# Reading a nanobody interface, one change at a time

The target is an S-adenosyl-L-methionine-dependent methyltransferase from Bacteria.

Target sequence: MNKQNQNIQAIGGHILDLYLLASFKFKNPHSYTKFRQIKSLKKRTNASVFVETGTYLGVTTKRCAPIFNQVYTIELDKELAELAKSFLSNNKNVEVLQGDALKVLPQLLKREEINDALVFLDGHFSGGITACGEIPEPGIEEIKILAQHKHKIRCIVVDDFRSFGTESSFPTKFELLKAAEEYFHDYEITVHLDQLIIVK

Starting nanobody, numbered sequentially along the chain: DVQLVESGGGVVQPGGSLRLSCVASGYSVIENVNGWYRQAPGKEREKVAHIFFGDTTDYADSAKGRFTISRDESKNTVYLQMNSLRPEDTAAYYCRAYVPSRGSFYWGQGTLVTVSS

Co-folded model of the target and the binder:
């Protein structure tokens, strides 16, 4: 459950993608629920850009592509990033960025065209330790990076909230909430379902 | 366990056709990512085609318009229909899968395709 596939491109391509991905929801219902929550938050916040850490196979990315103006997704694993690029090749508004989110995200957010972003943090699955190997769950460091660019950010979602505090290498739920309050106290901070949600 | 077995390679003249088959066991071809790769002598292995969830496909530029990837759920088999074959298509062809439940990539043993007069 947790995380969750010619040349023809057009609006029909997006509709076909959504229809075909619906058959996958039976196997991975959490991935479809994740998309519905992102869609709801986009509408609530009027976000126009989607930024995702943890592309994996790109299913959430592909579902989000038709509803955002631009999509940026970050994947640490080179082979998964290349596979996701192939899967997303018909979604011209999607950029797959291979690398460590702690290094890629600051550089991405310096781009002047990125504004009104909904940022989805899913570093929990990556198992992807940075090249240094020092931060096994980077959610707090990612929040600090996002705080440097608050004027660009409408919404932050930290997925898999239940997993915080369950392993010695992960920050506690209290530590995560404390960081969110410290850096985003002027945003609305809630926990809903299995997500920490920070809305401007 | 996951196994991939290719067949259908052979010798064919330029302009001819071949259909490669990849029979999978240990996973369902419709629930995973499947692809074909090839390696010519002295060259790096390269993508030919992928079939993703919901039958979304992607092709290398060299294959577009000539090759078609498909799958048959009832036979748990992935196909590569190769038409208008050229001498530069000569290679070992490998079936590949990414199986999410295992978190791993798997390869077949390969099947040889030779395009020559």
């Amino acid at each position: 459950m947790n995380k969750q596939n010619q040349n023809i491109q057009a609006i029909g391509g997006h509709i076909l993608d959504l229809y075909l991905l619906a058959s996958f929801k039976f196997k991975n219902p959490h991935s479809y629920t994740k998309f519905r929550q992102i869609k709801s938050l986009k509408k609530r916040t009027n976000a126009s850009v989607f930024v995702e850490t943890g592309t994996y196979l790109g299913v959430t990315t592909k579902r989000c592509a038709p509803i955002f103006n631009q999509v940026y997704t970050i994947e640490l694993d080179k082979e998964l990033a290349e596979l996701a690029k192939s899967f997303l090749s018909n979604n011209k508004n999607v950029e797959v960025l291979q690398g460590d989110a702690l290094k890629v995200l600051p550089q991405l957010l310096k781009r002047e065209e990125i504004n009104d972003a909904l940022v989805f943090l899913d570093g929990h699955f990556s198992g992807g330790i940075t090249a240094c190997g020092e931060i096994p769950e980077p959610g707090i460091e990612e929040i600090k990076i996002l705080a440097q660019h608050k004027h660009k950010i409408r919404c932050i979602v930290v997925d898999d909230f239940r997993s915080f505090g369950t392993e010695s290498s992960f920050p506690t739920k209290f530590e995560l909430l404390k960081a969110a309050e410290e850096y985003f106290h002027d945003y609305e901070i809630t926990v809903h379902l299995d997500q920490l949600i920070i809305v401007k | 366990d996951v196994q991939l077995v290719e067949s259908g390679g052979g010798v064919v003249q330029p302009g001819g056709s071949l259909r490669l088959s990849c029979v999978a066991s240990g996973y369902s071809v419709i629930e995973n990512v499947n692809g074909w790769y090839r390696q010519a002598p002295g060259k790096e292995r390269e993508k030919v085609a992928h079939i993703f969830f919901g039958d979304t496909t992607d092709y290398a530029d060299s294959a577009k318009g000539r090759f078609t990837i498909s799958r048959d759920e009832s036979k748990n088999t992935v196909y590569l229909q190769m038409n208008s074959l050229r001498p530069e298509d000569t290679a070992a062809y490998y079936c590949r899968a990414y199986v999410p439940s295992r978190g791993s990539f798997y390869w077949g043993q390969g099947t040889l395709v030779t395009v020559s007069s």

All structures and binding effects here are computed estimates, not measurements, and only experiments could confirm them.

## CDR3 and its CDR1 neighbours

Step 1. Is Asn32Ser/Phe105Leu harmful or helpful to the complex with the target?

Prediction: Harmful. In the starting nanobody, the first parent sequence, Phe105 in CDR3 lies against the target's Glu79, Leu80 and Leu83. Leu105 keeps only Glu79, and Val33 and His50 also lose contacts as the modelled binder resettles. Asn32, in CDR1, has no steady partner before or after. Leucine's smaller, non-aromatic side chain probably fills this greasy patch less well. The parent sequence stays as it was.

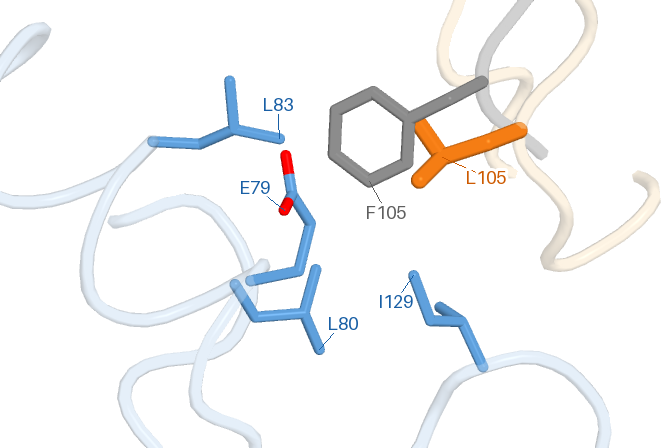
Phe105Leu beside target residues Glu79, Leu80, Leu83 and Ile129, with the old side chain gray, the new one orange and the target blue. These views use one predicted model apiece and draw its polar contacts as dashes; the text follows the consensus of the predictions, so the two can differ.

Step 2. With Pro100Ile/Gly103Asp, is binding to the target tightened or loosened?

Prediction: Tightened, by the look of it. Both residues sit in CDR3. Pro100 only grazes the target's Tyr56 and Leu57, whereas Ile100 rests against Lys27 and Leu57. Gly103 has no steady contact, and Asp103 gains one with Gly128. The larger side chains may simply offer more surface to the target, but the two changes arrive together, so neither can claim the credit. Both are carried forward into the parent sequence.

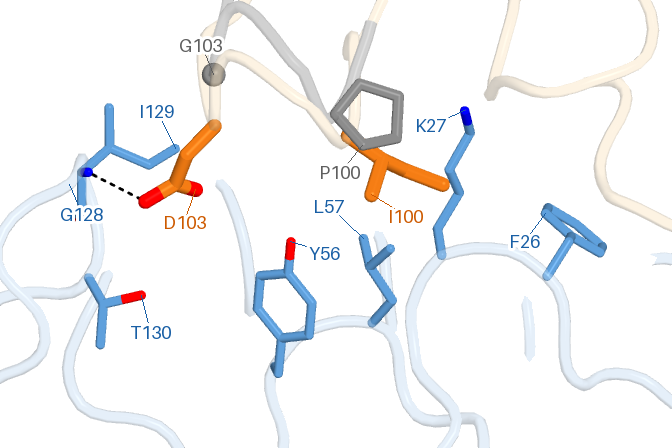
Pro100Ile and Gly103Asp near target residues Lys27, Tyr56, Leu57 and Gly128.

Step 3. I'd be much obliged if you could tell me whether Glu31Val/Tyr98Met improves the affinity of this binder for the target.

Prediction: No, affinity drops. Tyr98, in CDR3, hydrogen-bonds to the target's Tyr56 and packs against Tyr56, Leu57, Leu80 and Leu83. Met98 gives up the hydrogen bond and Leu80, though it picks up Ile129. In CDR1, Val31 finds new greasy contacts with Leu20 and Phe24, and Asp103 now bonds to Tyr56, yet these gains do not rescue the design. Losing an aromatic ring at position 98 is a likely part of the cost. The parent sequence is unchanged.

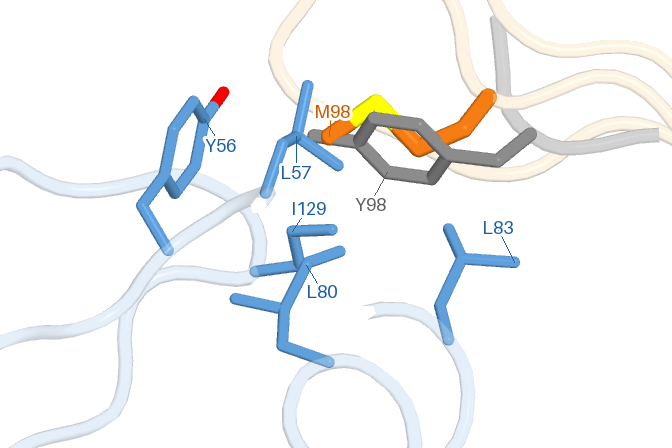
Tyr98Met beside target residues Tyr56, Leu57, Leu80, Leu83 and Ile129.

Step 4. Is Ser104Val/Phe105Arg harmful or helpful to the complex with the target?

Prediction: Harmful, and by a large margin. Arg105 forms salt bridges with the target's Asp77 and Glu79, but the contacts Phe105 made with Leu80, Leu83 and Ile129 vanish. Val33, His50 and Asp58 lose contacts too, while position 104 touches nothing steadily in either version. The new charge pairing apparently does not repay the lost greasy packing. Neither change is kept.

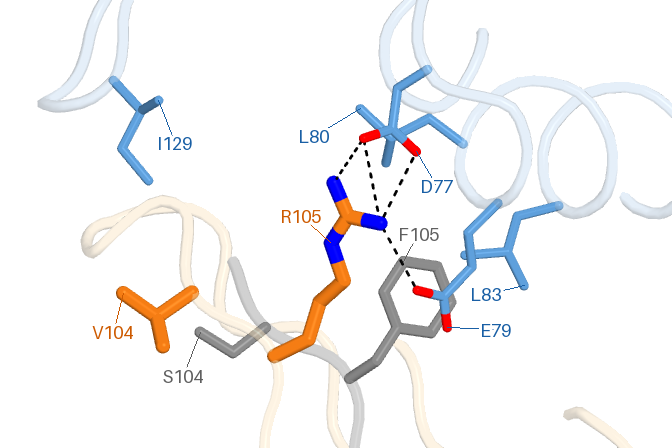
Ser104Val and Phe105Arg near target residues Asp77, Glu79, Leu80, Leu83 and Ile129.

## CDR2, then CDR1

Step 5. With Phe52Tyr/Asp58Arg, is binding to the target tightened or loosened?

Prediction: Loosened, by the look of it, and heavily. Both positions are in CDR2. In the parent sequence, Phe52 packs against the target's Leu83, Ser86 and Phe87, while Asp58 hydrogen-bonds to Ser86 and Ser89. The model of the variant is too uncertain to show what the new side chains do. Swapping a short negative side chain for a long positive one at 58 may well upset the bonds to the serines, but the two changes cannot be separated. The parent sequence stands.

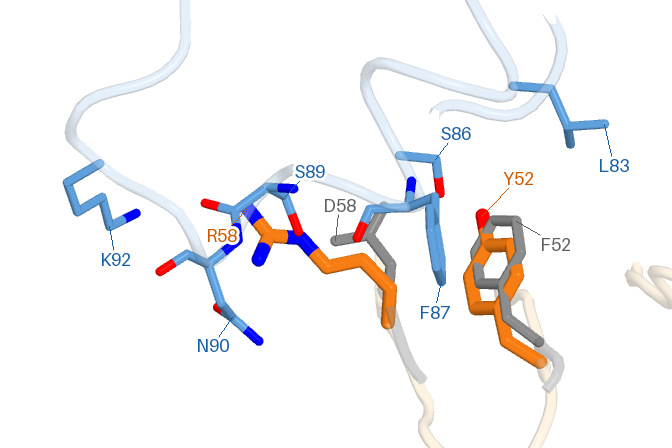
Phe52Tyr and Asp58Arg, laid onto the earlier design's pose, near target residues Leu83, Ser86, Phe87 and Ser89.

Step 6. I'd be much obliged if you could tell me whether Asp58Gln/Ser104Tyr improves the affinity of this binder for the target.

Prediction: No, affinity drops. Gln58 keeps the hydrogen bond to the target's Ser89 but loses Ser86, which the binder's framework residue Lys47 now bonds instead. In CDR3, Tyr104 gains packing against Ile129, and Phe53 in CDR2 loses Phe87. Glutamine is polar but longer and uncharged, so it probably cannot serve both serines as aspartate does. Neither change is kept.

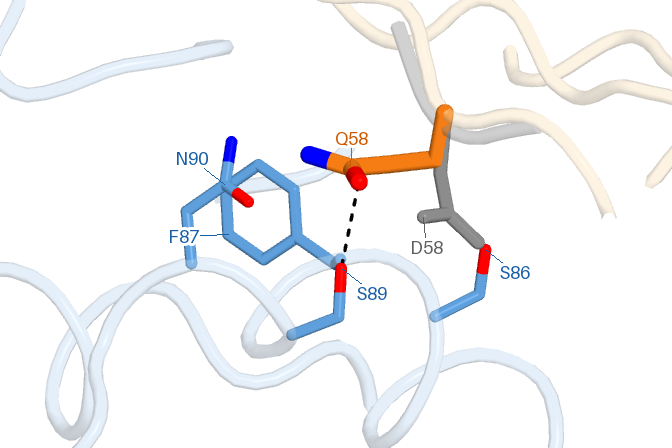
Asp58Gln near target residues Ser86, Phe87, Ser89 and Asn90, with the old binder laid onto the new pose.

Step 7. Is Glu31Asp/Val33Ile harmful or helpful to the complex with the target?

Prediction: Neither; roughly neutral. Both positions are in CDR1. Val33 packs against the target's Leu83, and Ile33 holds that contact while adding Leu57. Asp31 makes only a glancing contact with Leu21, where Glu31 had nothing steady. Both swaps preserve the chemical character of the side chain, which may be why so little moves. With no clear gain, the parent sequence is retained.

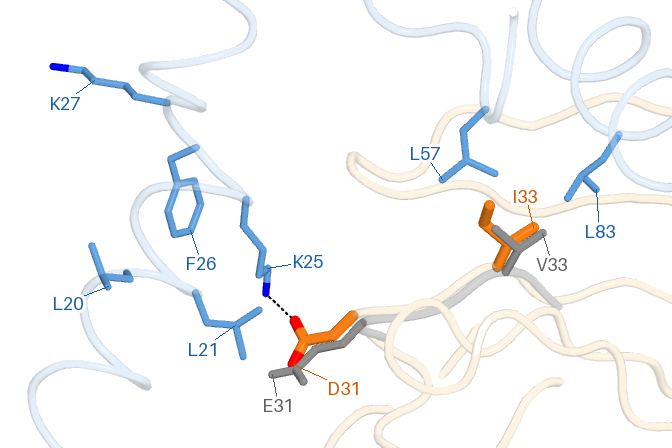
Glu31Asp and Val33Ile near target residues Leu20, Leu21, Leu57 and Leu83.

## CDR3 again

Step 8. With Ser104Thr/Phe105Val, is binding to the target tightened or loosened?

Prediction: Loosened, by the look of it. Phe105 spans the target's Glu79, Leu80, Leu83 and Ile129; Val105 merely brushes Glu79. Thr104 adds no more than a light touch on Ile129. Contacts from Val33, His50 and Tyr98 also fall away. Valine is greasy but small, and it probably leaves much of this patch uncovered. The parent sequence is unchanged.

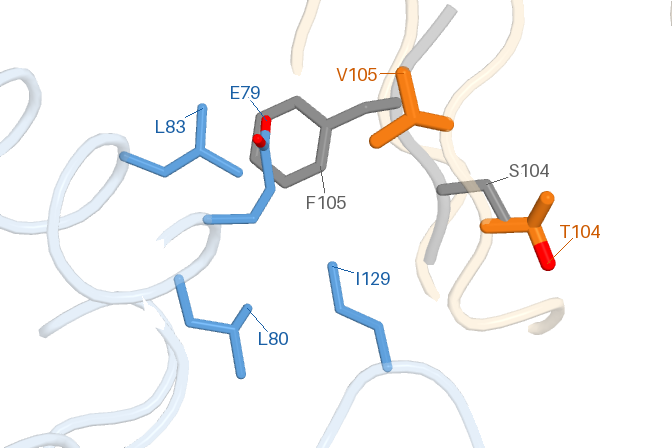
Ser104Thr and Phe105Val near target residues Glu79, Leu80, Leu83 and Ile129.

## CDR2 and CDR3 together

Step 9. I'd be much obliged if you could tell me whether Gly54Asp/Tyr98Phe improves the affinity of this binder for the target.

Prediction: Yes, affinity improves. In CDR2, Gly54 has no steady contact, while Asp54 forms a salt bridge with the target's Lys62 and packs against Phe87. Phe98 gives up the hydrogen bond to Tyr56 but keeps all the packing of Tyr98. Thr56 now bonds to Lys62, and Asp103 to Tyr56. The opposite charges of Asp54 and Lys62 offer a plausible reason, though the effects of the two changes are not separated. Both join the parent sequence.

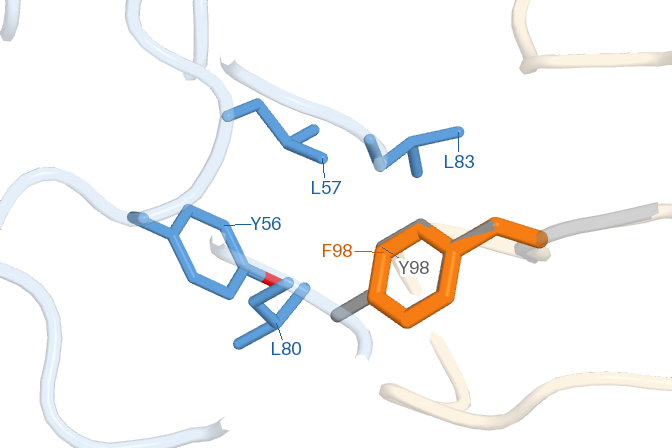
Tyr98Phe beside target residues Tyr56, Leu57, Leu80 and Leu83, with the old binder laid onto the new pose.

Step 10. Is Thr56Val/Phe98Tyr harmful or helpful to the complex with the target?

Prediction: Harmful. Val56 still packs against the target's Phe87 but loses the hydrogen bond to Lys62, as a side chain with no polar group must. Tyr98 regains its bond to Tyr56, yet Asp103 loses its own bond there, and the salt bridge between Asp54 and Lys62 disappears. The lost polar contacts around Lys62 probably matter, although Phe98Tyr may contribute. The parent sequence stays put.

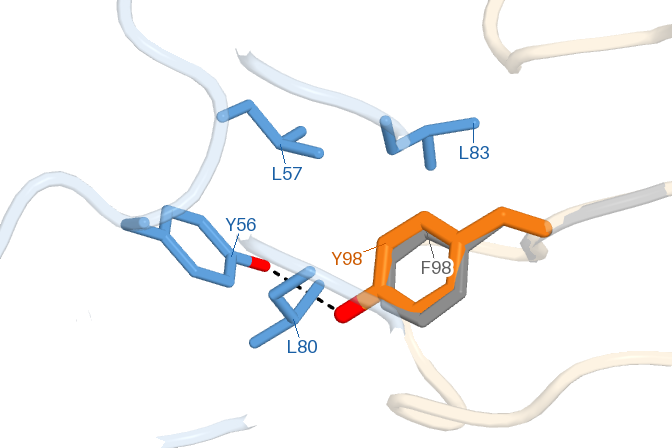
Phe98Tyr beside target residues Tyr56, Leu57, Leu80 and Leu83, with the old binder laid onto the new pose.

Step 11. With Asp103Val/Phe105Arg, is binding to the target tightened or loosened?

Prediction: Loosened, by the look of it, and severely. Val103 packs against the target's Tyr56 but cannot keep the hydrogen bond Asp103 made. Arg105 again pairs with Asp77 and Glu79, and again loses Leu83. Val33 and His50 let go of Leu83 as well. As in step 4, salt bridges seem a poor exchange for aromatic packing, though Asp103Val may add to the damage. Neither change is kept.

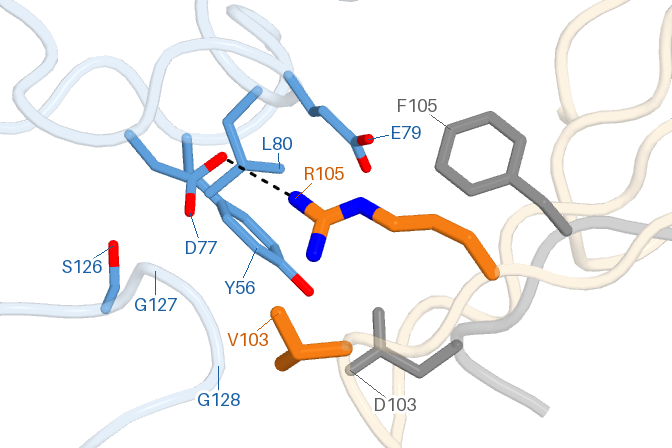
Asp103Val and Phe105Arg near target residues Tyr56, Asp77, Glu79 and Leu80.

Step 12. I'd be much obliged if you could tell me whether Asp58Tyr/Ile100Phe improves the affinity of this binder for the target.

Prediction: No, affinity drops. Tyr58 packs against the target's Ser86 and Ser89 but hydrogen-bonds to neither, and His50 loses Ser86. Lys47 gains a salt bridge with Glu82 and a bond to Ser86, without making up the difference. Phe100 contacts Leu57 just as Ile100 did. A bulky ring is probably a poor stand-in for a small charged group beside two serines. The parent sequence is unchanged.

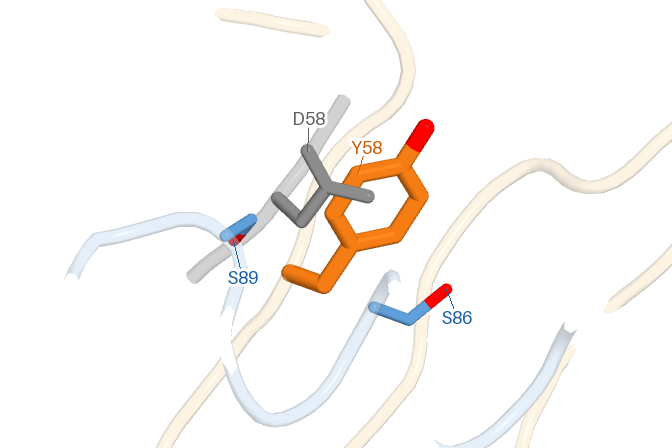
Asp58Tyr beside target residues Ser86 and Ser89.

Step 13. Is Asp58Thr/Phe105Leu harmful or helpful to the complex with the target?

Prediction: Harmful. Thr58 is short and polar, yet it bonds only to the target's Ser86, not Ser89. Leu105 keeps Glu79 and gains Ile129 but loses Leu83, which Val33 and Phe52 also release. New contacts from Tyr37 and Lys47 do not compensate. Weaker polar contact at 58 and thinner packing at 105 could each play a part. Neither change is kept.

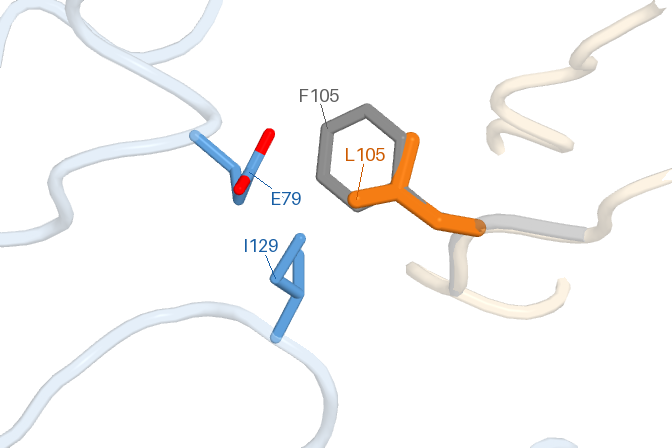
Phe105Leu beside target residues Glu79 and Ile129, with the old binder laid onto the new pose.

Step 14. With Thr56Asp/Arg96Asn, is binding to the target tightened or loosened?

Prediction: Loosened, by the look of it, and by a wide margin. Asp56 forms a salt bridge with the target's Lys62 but drops the packing against Phe87. In CDR3, Arg96 has a salt bridge with Glu79; Asn96, which carries no charge, has no steady contact at all. Losing that charge pair is a likely contributor, though the share of each change is unknown. The parent sequence stands.

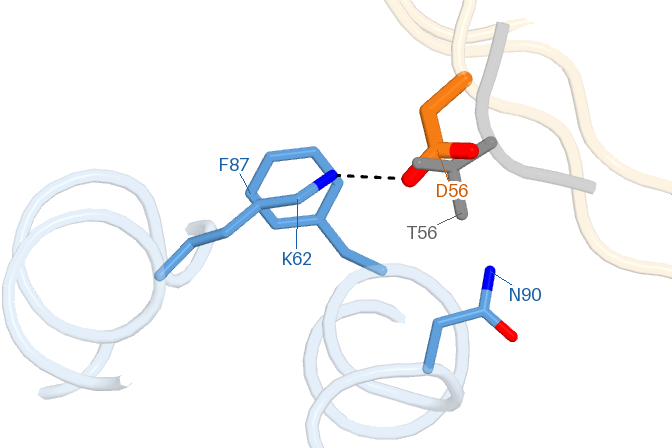
Thr56Asp near target residues Lys62, Phe87 and Asn90.

Step 15. I'd be much obliged if you could tell me whether Asp58Gly/Ser101Thr improves the affinity of this binder for the target.

Prediction: No, affinity drops, and steeply. Gly58 has no side chain to reach the target's serines, so both hydrogen bonds go and only a faint touch on Ser86 remains. Lys47 bonds to Ser86 instead. Position 101, in CDR3, has no steady contact in either version, so the loss at 58 is the likelier cause. Neither change is kept.

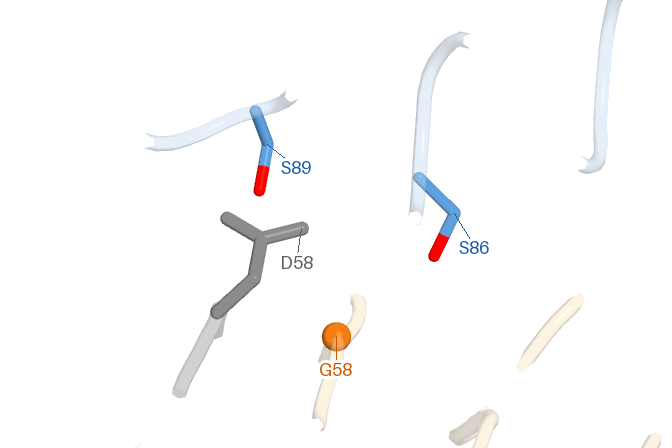
Asp58Gly beside target residues Ser86 and Ser89.

Step 16. Is Thr56Ile/Phe98Tyr harmful or helpful to the complex with the target?

Prediction: Harmful. Ile56 packs against the target's Lys62 and Phe87 but cannot hydrogen-bond to Lys62. Tyr98 recovers its bond to Tyr56, while Asp103 loses its bond there and Asp54 loses both Lys62 and Phe87. As in step 10, extra grease at 56 seems not to replace a polar contact with Lys62. The parent sequence is unchanged.

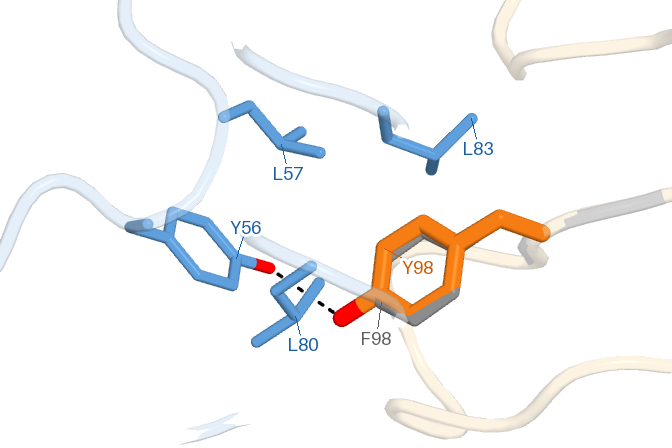
Phe98Tyr beside target residues Tyr56, Leu57, Leu80 and Leu83, with the old binder laid onto the new pose.

## The whole interface

The best design is therefore the parent sequence from step 9, carrying Gly54Asp, Tyr98Phe, Pro100Ile and Gly103Asp. Its predicted improvement over the starting nanobody is large.

Final sequence: DVQLVESGGGVVQPGGSLRLSCVASGYSVIENVNGWYRQAPGKEREKVAHIFFDDTTDYADSAKGRFTISRDESKNTVYLQMNSLRPEDTAAYYCRAFVISRDSFYWGQGTLVTVSS

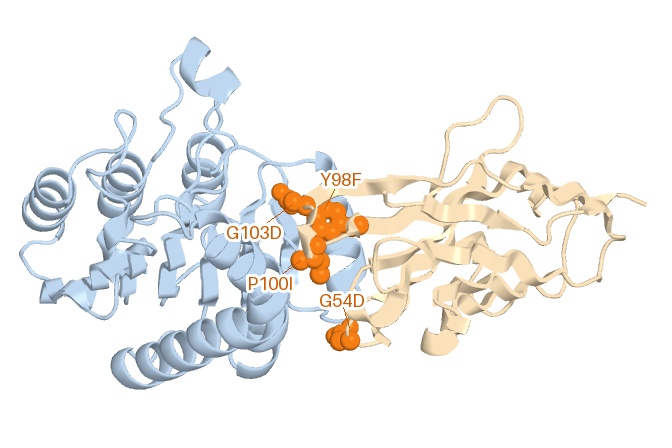
The whole final complex, with the target pale blue, the binder pale orange and the side chains that differ from the start shown as orange spheres.

## What this target wants from a binder

The predictions favor a greasy centre ringed by well-placed polar contacts. At position 105, they favor phenylalanine against the target's Glu79 and Leu83: leucine, valine and arginine all fare worse, always alongside another change. Position 98 favors an aromatic ring over Tyr56 and the nearby leucines. Phenylalanine appears in the best design, but its advantage over tyrosine is never isolated. Val33 tolerates isoleucine, and Phe52 is best left alone, on thinner evidence.

Position 58 favors aspartate, which bonds to both Ser86 and Ser89. Arginine, glutamine, tyrosine, threonine and glycine all lose ground there, though each has a companion change. Near Lys62, the predictions favor aspartate at 54 and threonine at 56, where threonine combines a polar contact with packing against Phe87. Arg96 is worth keeping for its pairing with Glu79, and Ile100 and Asp103 are supported as a pair.

What to avoid is trading aromatic packing at 105 for charge, or the polar contacts at 56 and 58 for grease. A new salt bridge or hydrogen bond is not a gain in itself: several losing variants have one, so what it displaces matters just as much.